Editing a nanobody against a CGNR zinc finger protein

The target was the zinc finger CGNR domain-containing protein from Gammaproteobacteria.

Target sequence: MTGTVSITNRGGPWLLADQIALDFINTVAMTDKVTHDFLQADDDVLHWLNKAGIEIQASRNALPGPPGELLLSARTLRELIRSLVEKKKHGQQFDPDGLNEYLRKIVSYPKIITDSEGTYQIIRCSETASPANALGIIAEAAAKLLTEGNFDYIRQCEHPDCTLWFYDRTKAHRRRWCSMALCGNRIKIAKFRQKAETEKS

Starting nanobody, numbered sequentially rather than by an antibody scheme: DVQLVESGGGLVQAGGSLRLSCAASGFTFSLTIMYWGRQAPGKGREWVSGISGIPGDTYYADSVKGRFTISRDNAKNTLYLQMNNLKPEDTALYYCARYDLLSGGISYWGQGTQVTVSS

Backbone model:
């Protein structure tokens, strides 16, 4: 599978869920009644990780494994997380073992650095910014969501043609749409047109 | 212990078909990305096809796209490779492999099953 990220009518994949594990599962989404998987090649995964703010040094030191392994690994983790989120949302028990395999691969250590002012500081870093470690970071975000998240506020967009998940962190917890630009305005425009047609009849 | 046992190879005429099987044990097959590889006489190993456990996404090398189909049966811990429209250049020792980026990239190989395609 050799391809680049396809530009769709809506410019996905989106980073609108206010939680990175939800943004990750949103890399498969329905728009205009068509399901799109925005991860089609290893490069799509690398691009998404970069957009999500996860540093990767994969370009010079290509993965030692088979071609497409990053893609297959990323899609596996994505669908695992989706399954766990869906189970939790519906009050079902979930098996954490698969996610725990990803979590044990997170390798970080403390390091003393000198900041721009010459002050010594301690930071958490990893020896390499590998794709495996990057997927582990996403798995950790999923684990935090599943254990600490309030699933009353972890919801899917109410637009009938949208499958995007989001974490509603608004004060009133009344967010209904993945975004106003993507789905909220579409509903308002449709209601305006429906009302105008009714008033003319 | 991890064990991978291939079967289903043989001699077949060009244009023919074979179905390879790989029986797996000693690990959580349903969560593991599995591959078929091959090694032709006097050549290095090459990756042929791969399949994830969830959601079952597949990869194919360009040389086999449209002719080979990888599949798995998670209930039977078995990996398959359906090979159609075989060509003499498909002659090789075929092996299944377990490879997982997140398990540190460790590969476990079976002993292989020979496929010979006569012209």
């Amino acid at each position: 599978m050799t391809g680049t990220v396809s530009i769709t009518n809506r410019g996905g994949p989106w980073l609108l869920a206010d939680q990175i594990a939800l943004d990750f599962i949103n890399t498969v989404a329905m728009t205009d009644k068509v399901t799109h998987d925005f991860l089609q090649a290893d490069d799509d995964v690398l691009h998404w990780l970069n957009k999500a703010g996860i540093e990767i040094q994969a370009s010079r030191n290509a993965l030692p494994g088979p071609p497409g392994e990053l893609l297959l690994s990323a899609r596996t983790l994505r669908e695992l997380i989706r399954s766990l989120v869906e189970k939790k949302k519906h009050g079902q028990q979930f098996d954490p073992d698969g996610l725990n395999e990803y979590l044990r691969k997170i390798v970080s250590y403390p390091k003393i650095i000198t900041d721009s002012e010459g002050t010594y500081q301690i930071i958490r870093c990893s020896e390499t910014a590998s794709p495996a470690n990057a997927l582990g970071i996403i798995a950790e975000a999923a684990a935090k969501l599943l254990t600490e998240g309030n699933f009353d506020y972890i919801r899917q967009c109410e637009h009938p043609d949208c499958t995007l998940w989001f974490y509603d962190r608004t004060k009133a917890h009344r967010r209904r749409w993945c975004s106003m630009a993507l789905c909220g305005n579409r509903i308002k425009i449709a209601k305006f047109r429906q009302k105008a047609e009714t008033e003319k009849s | 212990d991890v064990q991978l046992v291939e079967s289903g190879g043989g001699l077949v005429q060009a244009g023919g078909s074979l179905r390879l099987s790989c029986a797996a044990s000693g690990f959580t097959f349903s969560l593991t990305i599995m591959y078929w590889g091959r090694q032709a006489p006097g050549k290095g190993r090459e990756w042929v096809s791969g399949i994830s456990g969830i959601p079952g996404d597949t990869y194919y090398a360009d040389s086999v796209k449209g002719r080979f189909t990888i599949s798995r049966d998670n209930a039977k811990n078995t990996l398959y490779l359906q090979m159609n429209n075989l060509k003499p250049e498909d002659t090789a020792l075929y092996y299944c492999a377990r490879y997982d980026l997140l398990s540190g990239g460790i590969s476990y190989w079976g002993q292989g099953t020979q496929v010979t395609v006569s012209s």

All structures and binding effects described here were computed, and none was tested experimentally.

The first mutant, P55G, was predicted to weaken binding. In the starting design, Pro55 of the binder's CDR2 rested against target Glu79; with glycine there, the complex had no reliable modeled arrangement. Glycine removes the ring and frees the backbone, so lost packing or a looser loop could have been responsible. The starting design remained the current lead.

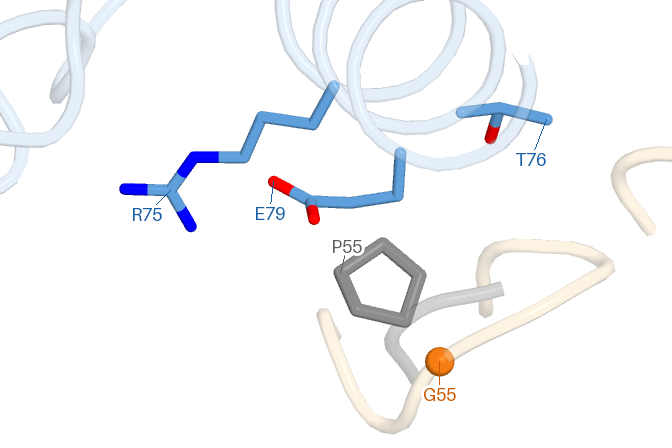
P55G, with the old side chain in gray, the new residue in orange, and target Arg75, Thr76 and Glu79 in blue. Dashes in these pictures mark polar contacts in a single prediction; a bond that most other predictions lack is treated as absent in the text.

D57W was also expected to hurt. Asp57 in the binder's CDR2 had lain against target Arg75 and formed a salt bridge with it. Tryptophan removed the charge and added considerable bulk, and because the mutant could not be placed confidently, the contacts could not show which change mattered.

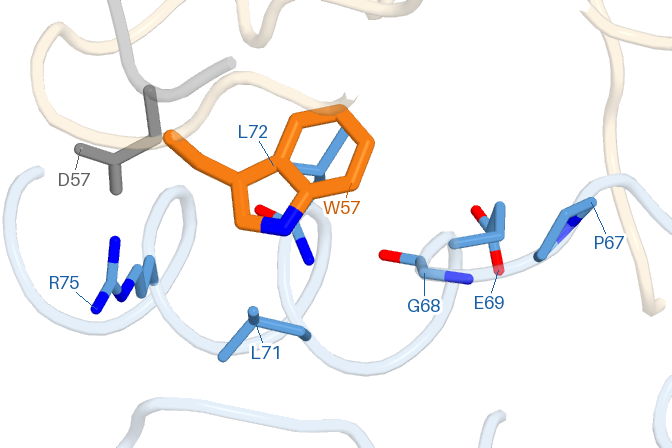
D57W laid onto the earlier design's pose, near target Pro67, Leu71, Leu72 and Arg75.

I54R gave a predicted loss. Binder Ile54, in the same loop, had hydrogen-bonded to target Thr76 through its backbone. Arginine could in principle keep such a bond, so its long, charged side chain may have been the difficulty, but no dependable binding mode emerged to check this.

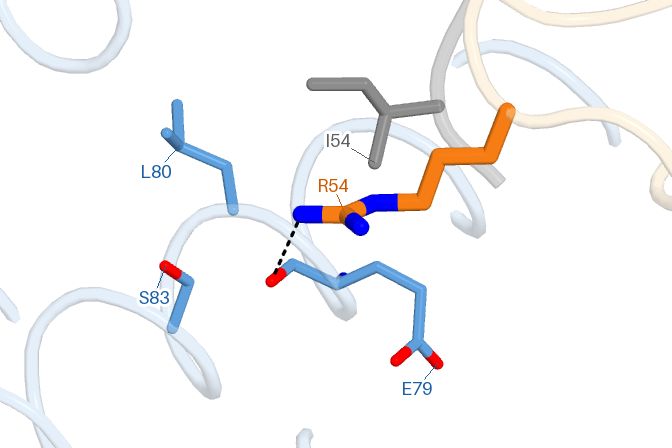
I54R beside target Glu79, Leu80 and Ser83.

In CDR3, S103W was predicted to weaken binding. Binder Ser103 had only grazed target Lys105. An indole ring can lie along a lysine side chain, but this mutant's position on the target was uncertain, and the loss went unexplained.

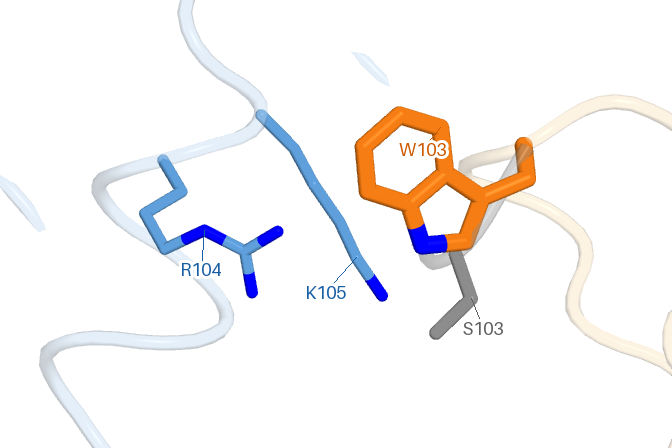
S103W with target Arg104 and Lys105.

D57Y came out as a predicted loss. Tyrosine could not reproduce the salt bridge from binder Asp57 to target Arg75, and the complex was not modeled convincingly. Two aromatic residues had now fared poorly here, with size and lost charge still confounded.

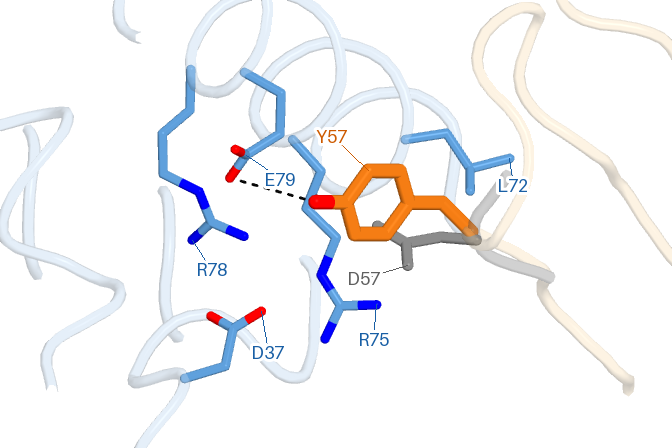
D57Y among target Leu72, Arg75, Arg78 and Glu79.

The double mutant I51F+D57E was expected to hurt badly. In the binder's CDR2, Ile51 had made only glancing contact with target Leu72, while Asp57 paired with target Arg75. Both edits enlarged a side chain, and no trustworthy arrangement remained. Keeping the negative charge was not enough in this pair, although neither edit could be blamed individually.

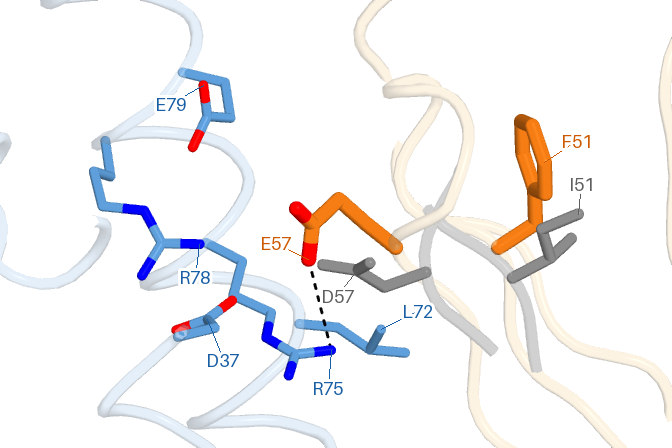
I51F+D57E with target Leu72, Arg75, Arg78 and Glu79.

Y35N produced a large predicted loss. Tyr35 in the binder's CDR1 had sat against target Pro66, a favorable kind of pairing between an aromatic face and a proline ring. Small, polar asparagine probably could not supply that surface, though the mutant's placement was too uncertain to inspect.

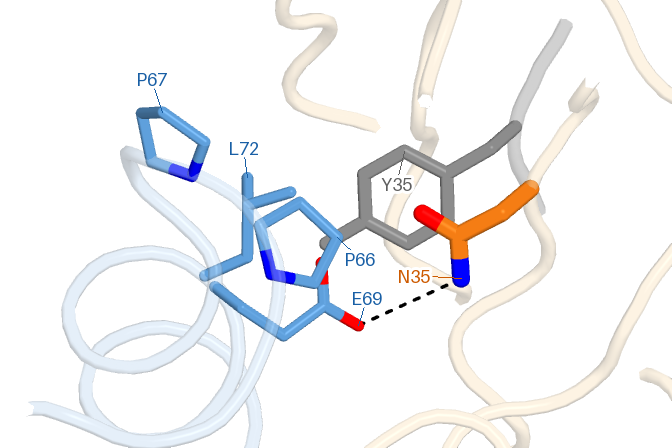
Y35N near target Pro66, Pro67, Glu69 and Leu72.

Y59L was predicted to strengthen binding greatly. Tyr59 in the binder's CDR2 had contacted Pro67 in a target loop, whereas leucine settled against target Gly68 and Leu72, where that loop ran into a helix. A compact aliphatic side chain apparently fitted this hydrophobic corner better than a broad phenol ring. The mutant became the current lead.

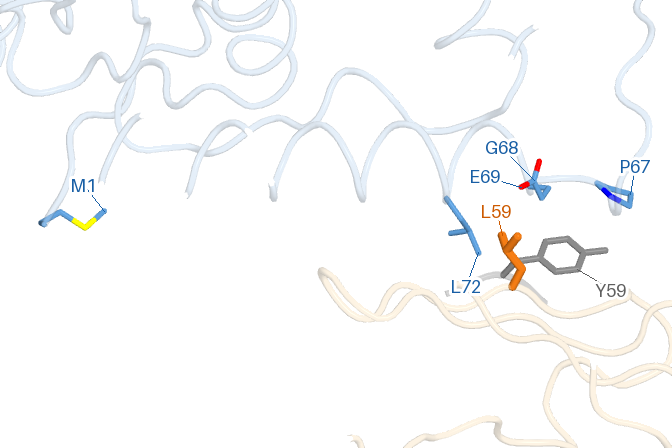
Y59L with target Pro67, Gly68, Glu69 and Leu72.

On that background, I33F+Y99V gave a large predicted loss. Binder Ile33 in CDR1 had touched target Leu72 and Ser73. Binder Tyr99 in CDR3 had covered target Gly65, Pro66 and Glu69 and hydrogen-bonded to the backbone of target Pro64. The mutant had no well-defined binding mode. Crowding at the helix, reduced coverage of the loop, or both could have been the cause.

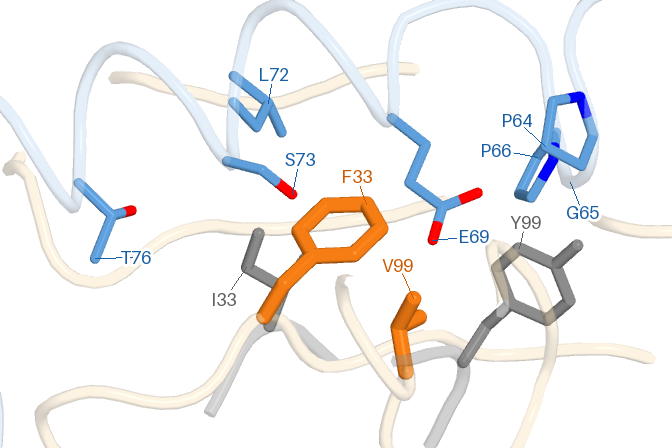
I33F+Y99V with target Pro64, Gly65, Pro66, Glu69, Leu72 and Ser73.

P55G, now added to Y59L, was expected to hurt severely. Binder Pro55 had leaned on target Glu79, but glycine made no persistent contact, and neighboring Ile54 lost its backbone hydrogen bond to target Thr76. In this background, proline seemed to help hold CDR2 against the helix.

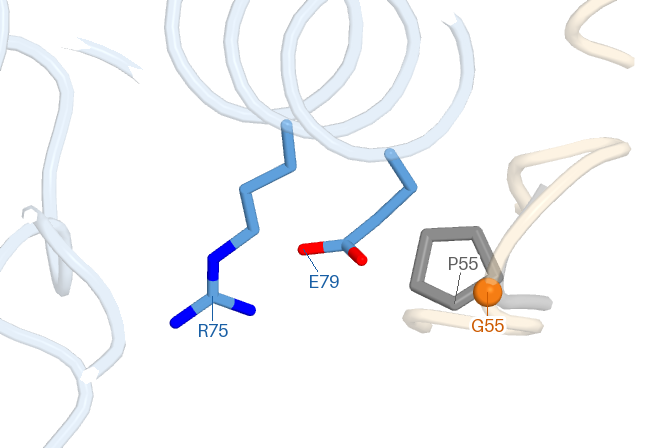
P55G beside target Arg75 and Glu79.

I33V+P55G was a predicted gain. Binder Val33 kept the contacts that isoleucine had made with target Leu72 and Ser73, while Gly55 again gave up target Glu79. Elsewhere, binder Thr28 gained a hydrogen bond to target Glu101, and binder Leu31 reached target Leu80 and Gly98. The backbone bonds from binder Ile54 to target Thr76 and from binder Leu101 to target Glu69 disappeared, as did the contact of binder Tyr99 with target Gly65.

Since P55G alone had fared so poorly on the same lead, valine made the difference when glycine was present. Removing one methyl group may have let the nanobody settle differently on the helix, although I33V was never examined without P55G. Both edits joined Y59L in the current lead.

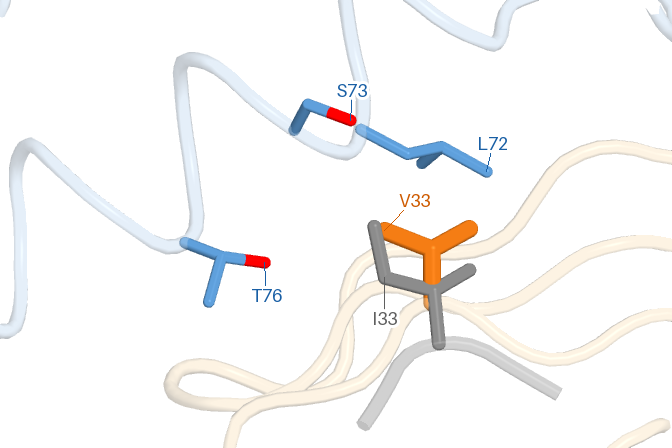
I33V with target Leu72, Ser73 and Thr76.

L102H left predicted binding essentially unchanged. Leucine and histidine at this CDR3 position both lay against target Lys105, suggesting that the contact did not require a strictly hydrophobic partner. The current lead kept its leucine.

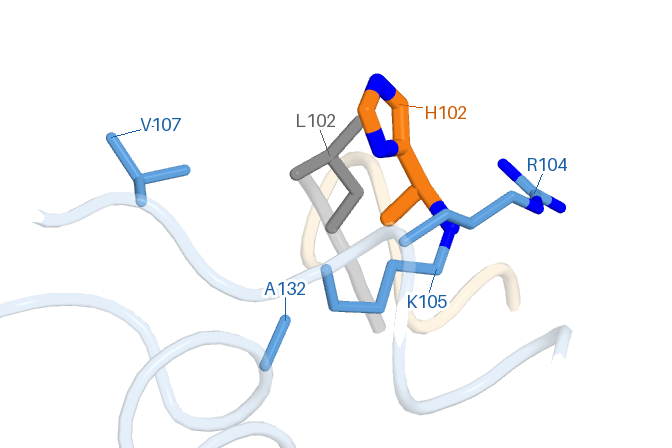
L102H near target Arg104, Lys105, Val107 and Ala132.

The reversion L59Y was predicted to weaken binding sharply. Binder Leu59 had been touching target Gly68, Leu71 and Leu72, and tyrosine went back to target Pro67. Binder Tyr99 lost its hydrogen bond to target Glu69, and binder Leu101 left target Tyr102 and Leu135. New contacts from binder Tyr35 to target Glu69 and binder Tyr99 to target Gly65 apparently did not compensate. Leucine, now favored in two backgrounds, stayed.

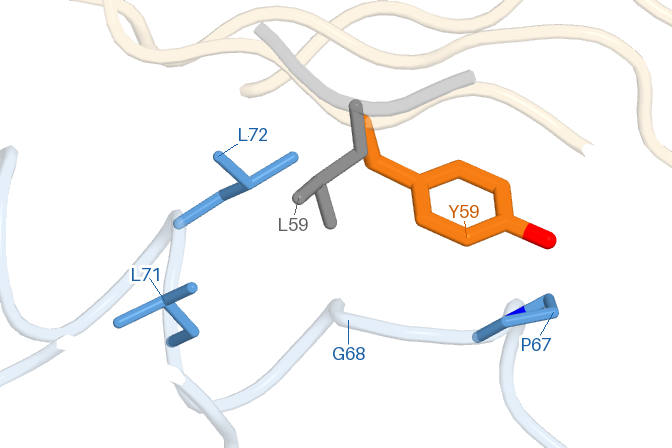
L59Y with target Pro67, Gly68, Leu71 and Leu72.

D57A was expected to help. Alanine gave up the salt bridge but still touched target Arg75, which gained a hydrogen bond to the backbone of binder Gly55, while binder Ile54 came against target Thr76. Binder Thr28, Leu31 and Leu101 lost their respective contacts with target Glu101, Gly98 and Leu135.

The salt bridge was therefore dispensable in this background, and a small side chain may have let CDR2 sit closer to the helix. That reading also fitted the losses with tryptophan, tyrosine and the glutamate-containing pair, all of which had added bulk, albeit to the starting design. D57A was carried into the current lead.

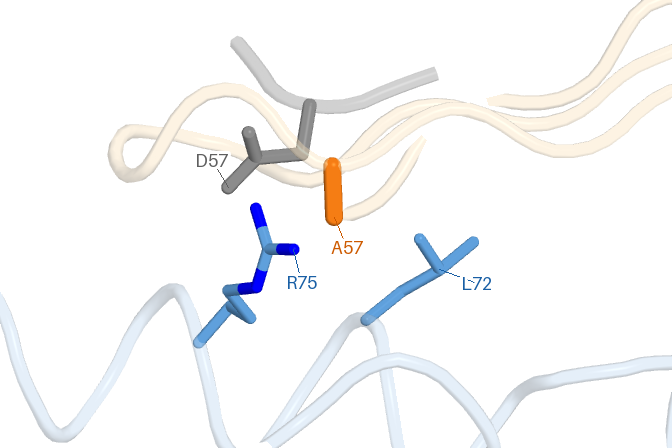
D57A beside target Leu72 and Arg75.

Y99R brought a predicted loss. Arginine retained the tyrosine's contacts with target Pro66 and Glu69 and replaced the hydrogen bond to Glu69 with a salt bridge. However, binder Tyr35 lost its hydrogen bond to the backbone of target Pro67. Binder Leu101 also shifted from target Tyr102 to target Glu69 and Leu70, leaving binder Leu102 to meet that tyrosine. The charge pair apparently did not repay this rearrangement, and the binder kept Tyr99.

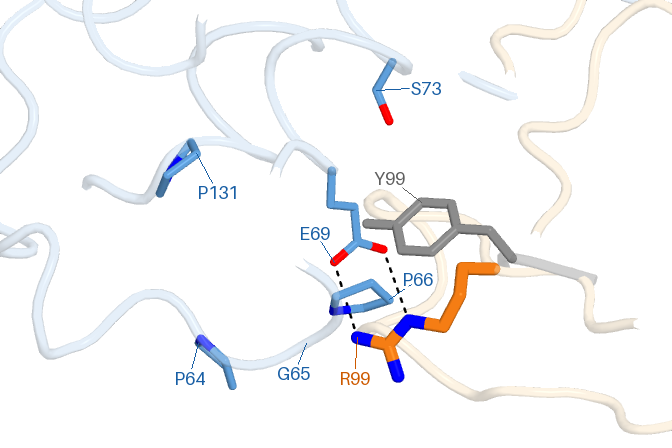
Y99R with target Pro64, Gly65, Pro66 and Glu69.

G53S was predicted to weaken binding greatly. The backbone of Gly53 in the binder's CDR2 had hydrogen-bonded to target Thr76, whereas serine merely pressed against it. Binder Ile54 lost contact with target Thr76 and Leu80, and the backbone bond to target Arg75 moved from binder Gly55 to Gly56. Even a small side chain seemed enough to displace this closely fitted turn, and the edit was not kept.

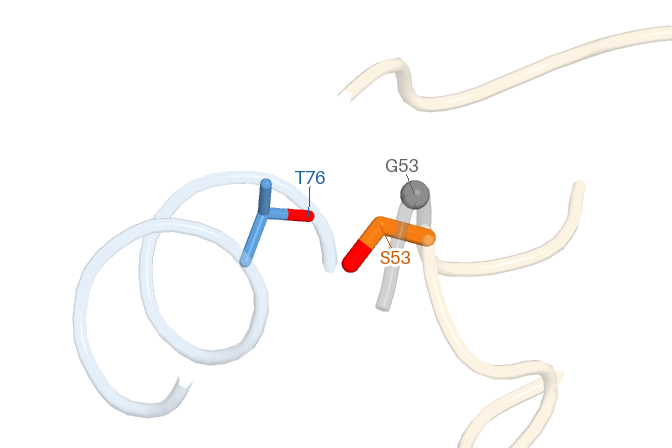
G53S next to target Thr76.

The best design overall carried I33V+P55G+D57A+Y59L. Its interface was modeled with confidence, and it was predicted to bind far better than the starting nanobody.

Final sequence: DVQLVESGGGLVQAGGSLRLSCAASGFTFSLTVMYWGRQAPGKGREWVSGISGIGGATLYADSVKGRFTISRDNAKNTLYLQMNNLKPEDTALYYCARYDLLSGGISYWGQGTQVTVSS

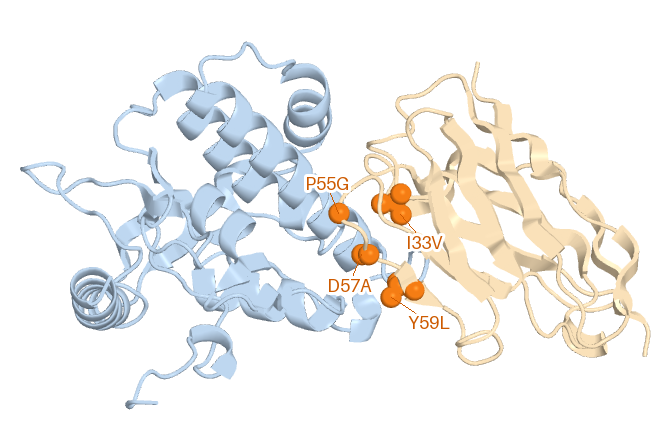
The final complex, with the target in pale blue, the binder in pale orange, and the side chains changed by I33V+P55G+D57A+Y59L as orange spheres.

Taken together, the predictions favored a binder that fitted closely against the target helix bearing Leu72, Arg75 and Thr76. Target Leu72 was surrounded by binder Val33, Tyr35, Ser52 and Leu59, with leucine strongly preferred over tyrosine at 59. In CDR2, small residues appeared to let the backbone do the hydrogen bonding: binder Gly53 to target Thr76, and binder Gly55 to target Arg75, with Ala57 alongside. Binder Ile54 supplied a hydrophobic side chain against target Thr76, Glu79 and Leu80. Glycine at 55 was favored only in the company of Val33.

At the target's Pro66 and Pro67 loop, the favored design presented aromatic rings. Binder Tyr35, Trp47 and Tyr99 gathered around Pro66 together with Ile106, and the two tyrosines hydrogen-bonded to the target's Pro67 backbone and Glu69, respectively. Binder Leu101 covered target Tyr102, Lys105 and Ala132, although it, Trp47 and Ile106 were never edited. Binder position 102 tolerated either leucine or histidine.

On the binder, the predictions argued against adding a side chain at 53, bulky aromatics at 57 or 103, arginine at 54 or 99, and trading the ring at 35 for a small polar group. At both target Arg75 and Glu69, they favored the design with close packing and hydrogen bonds over the one that offered a salt bridge.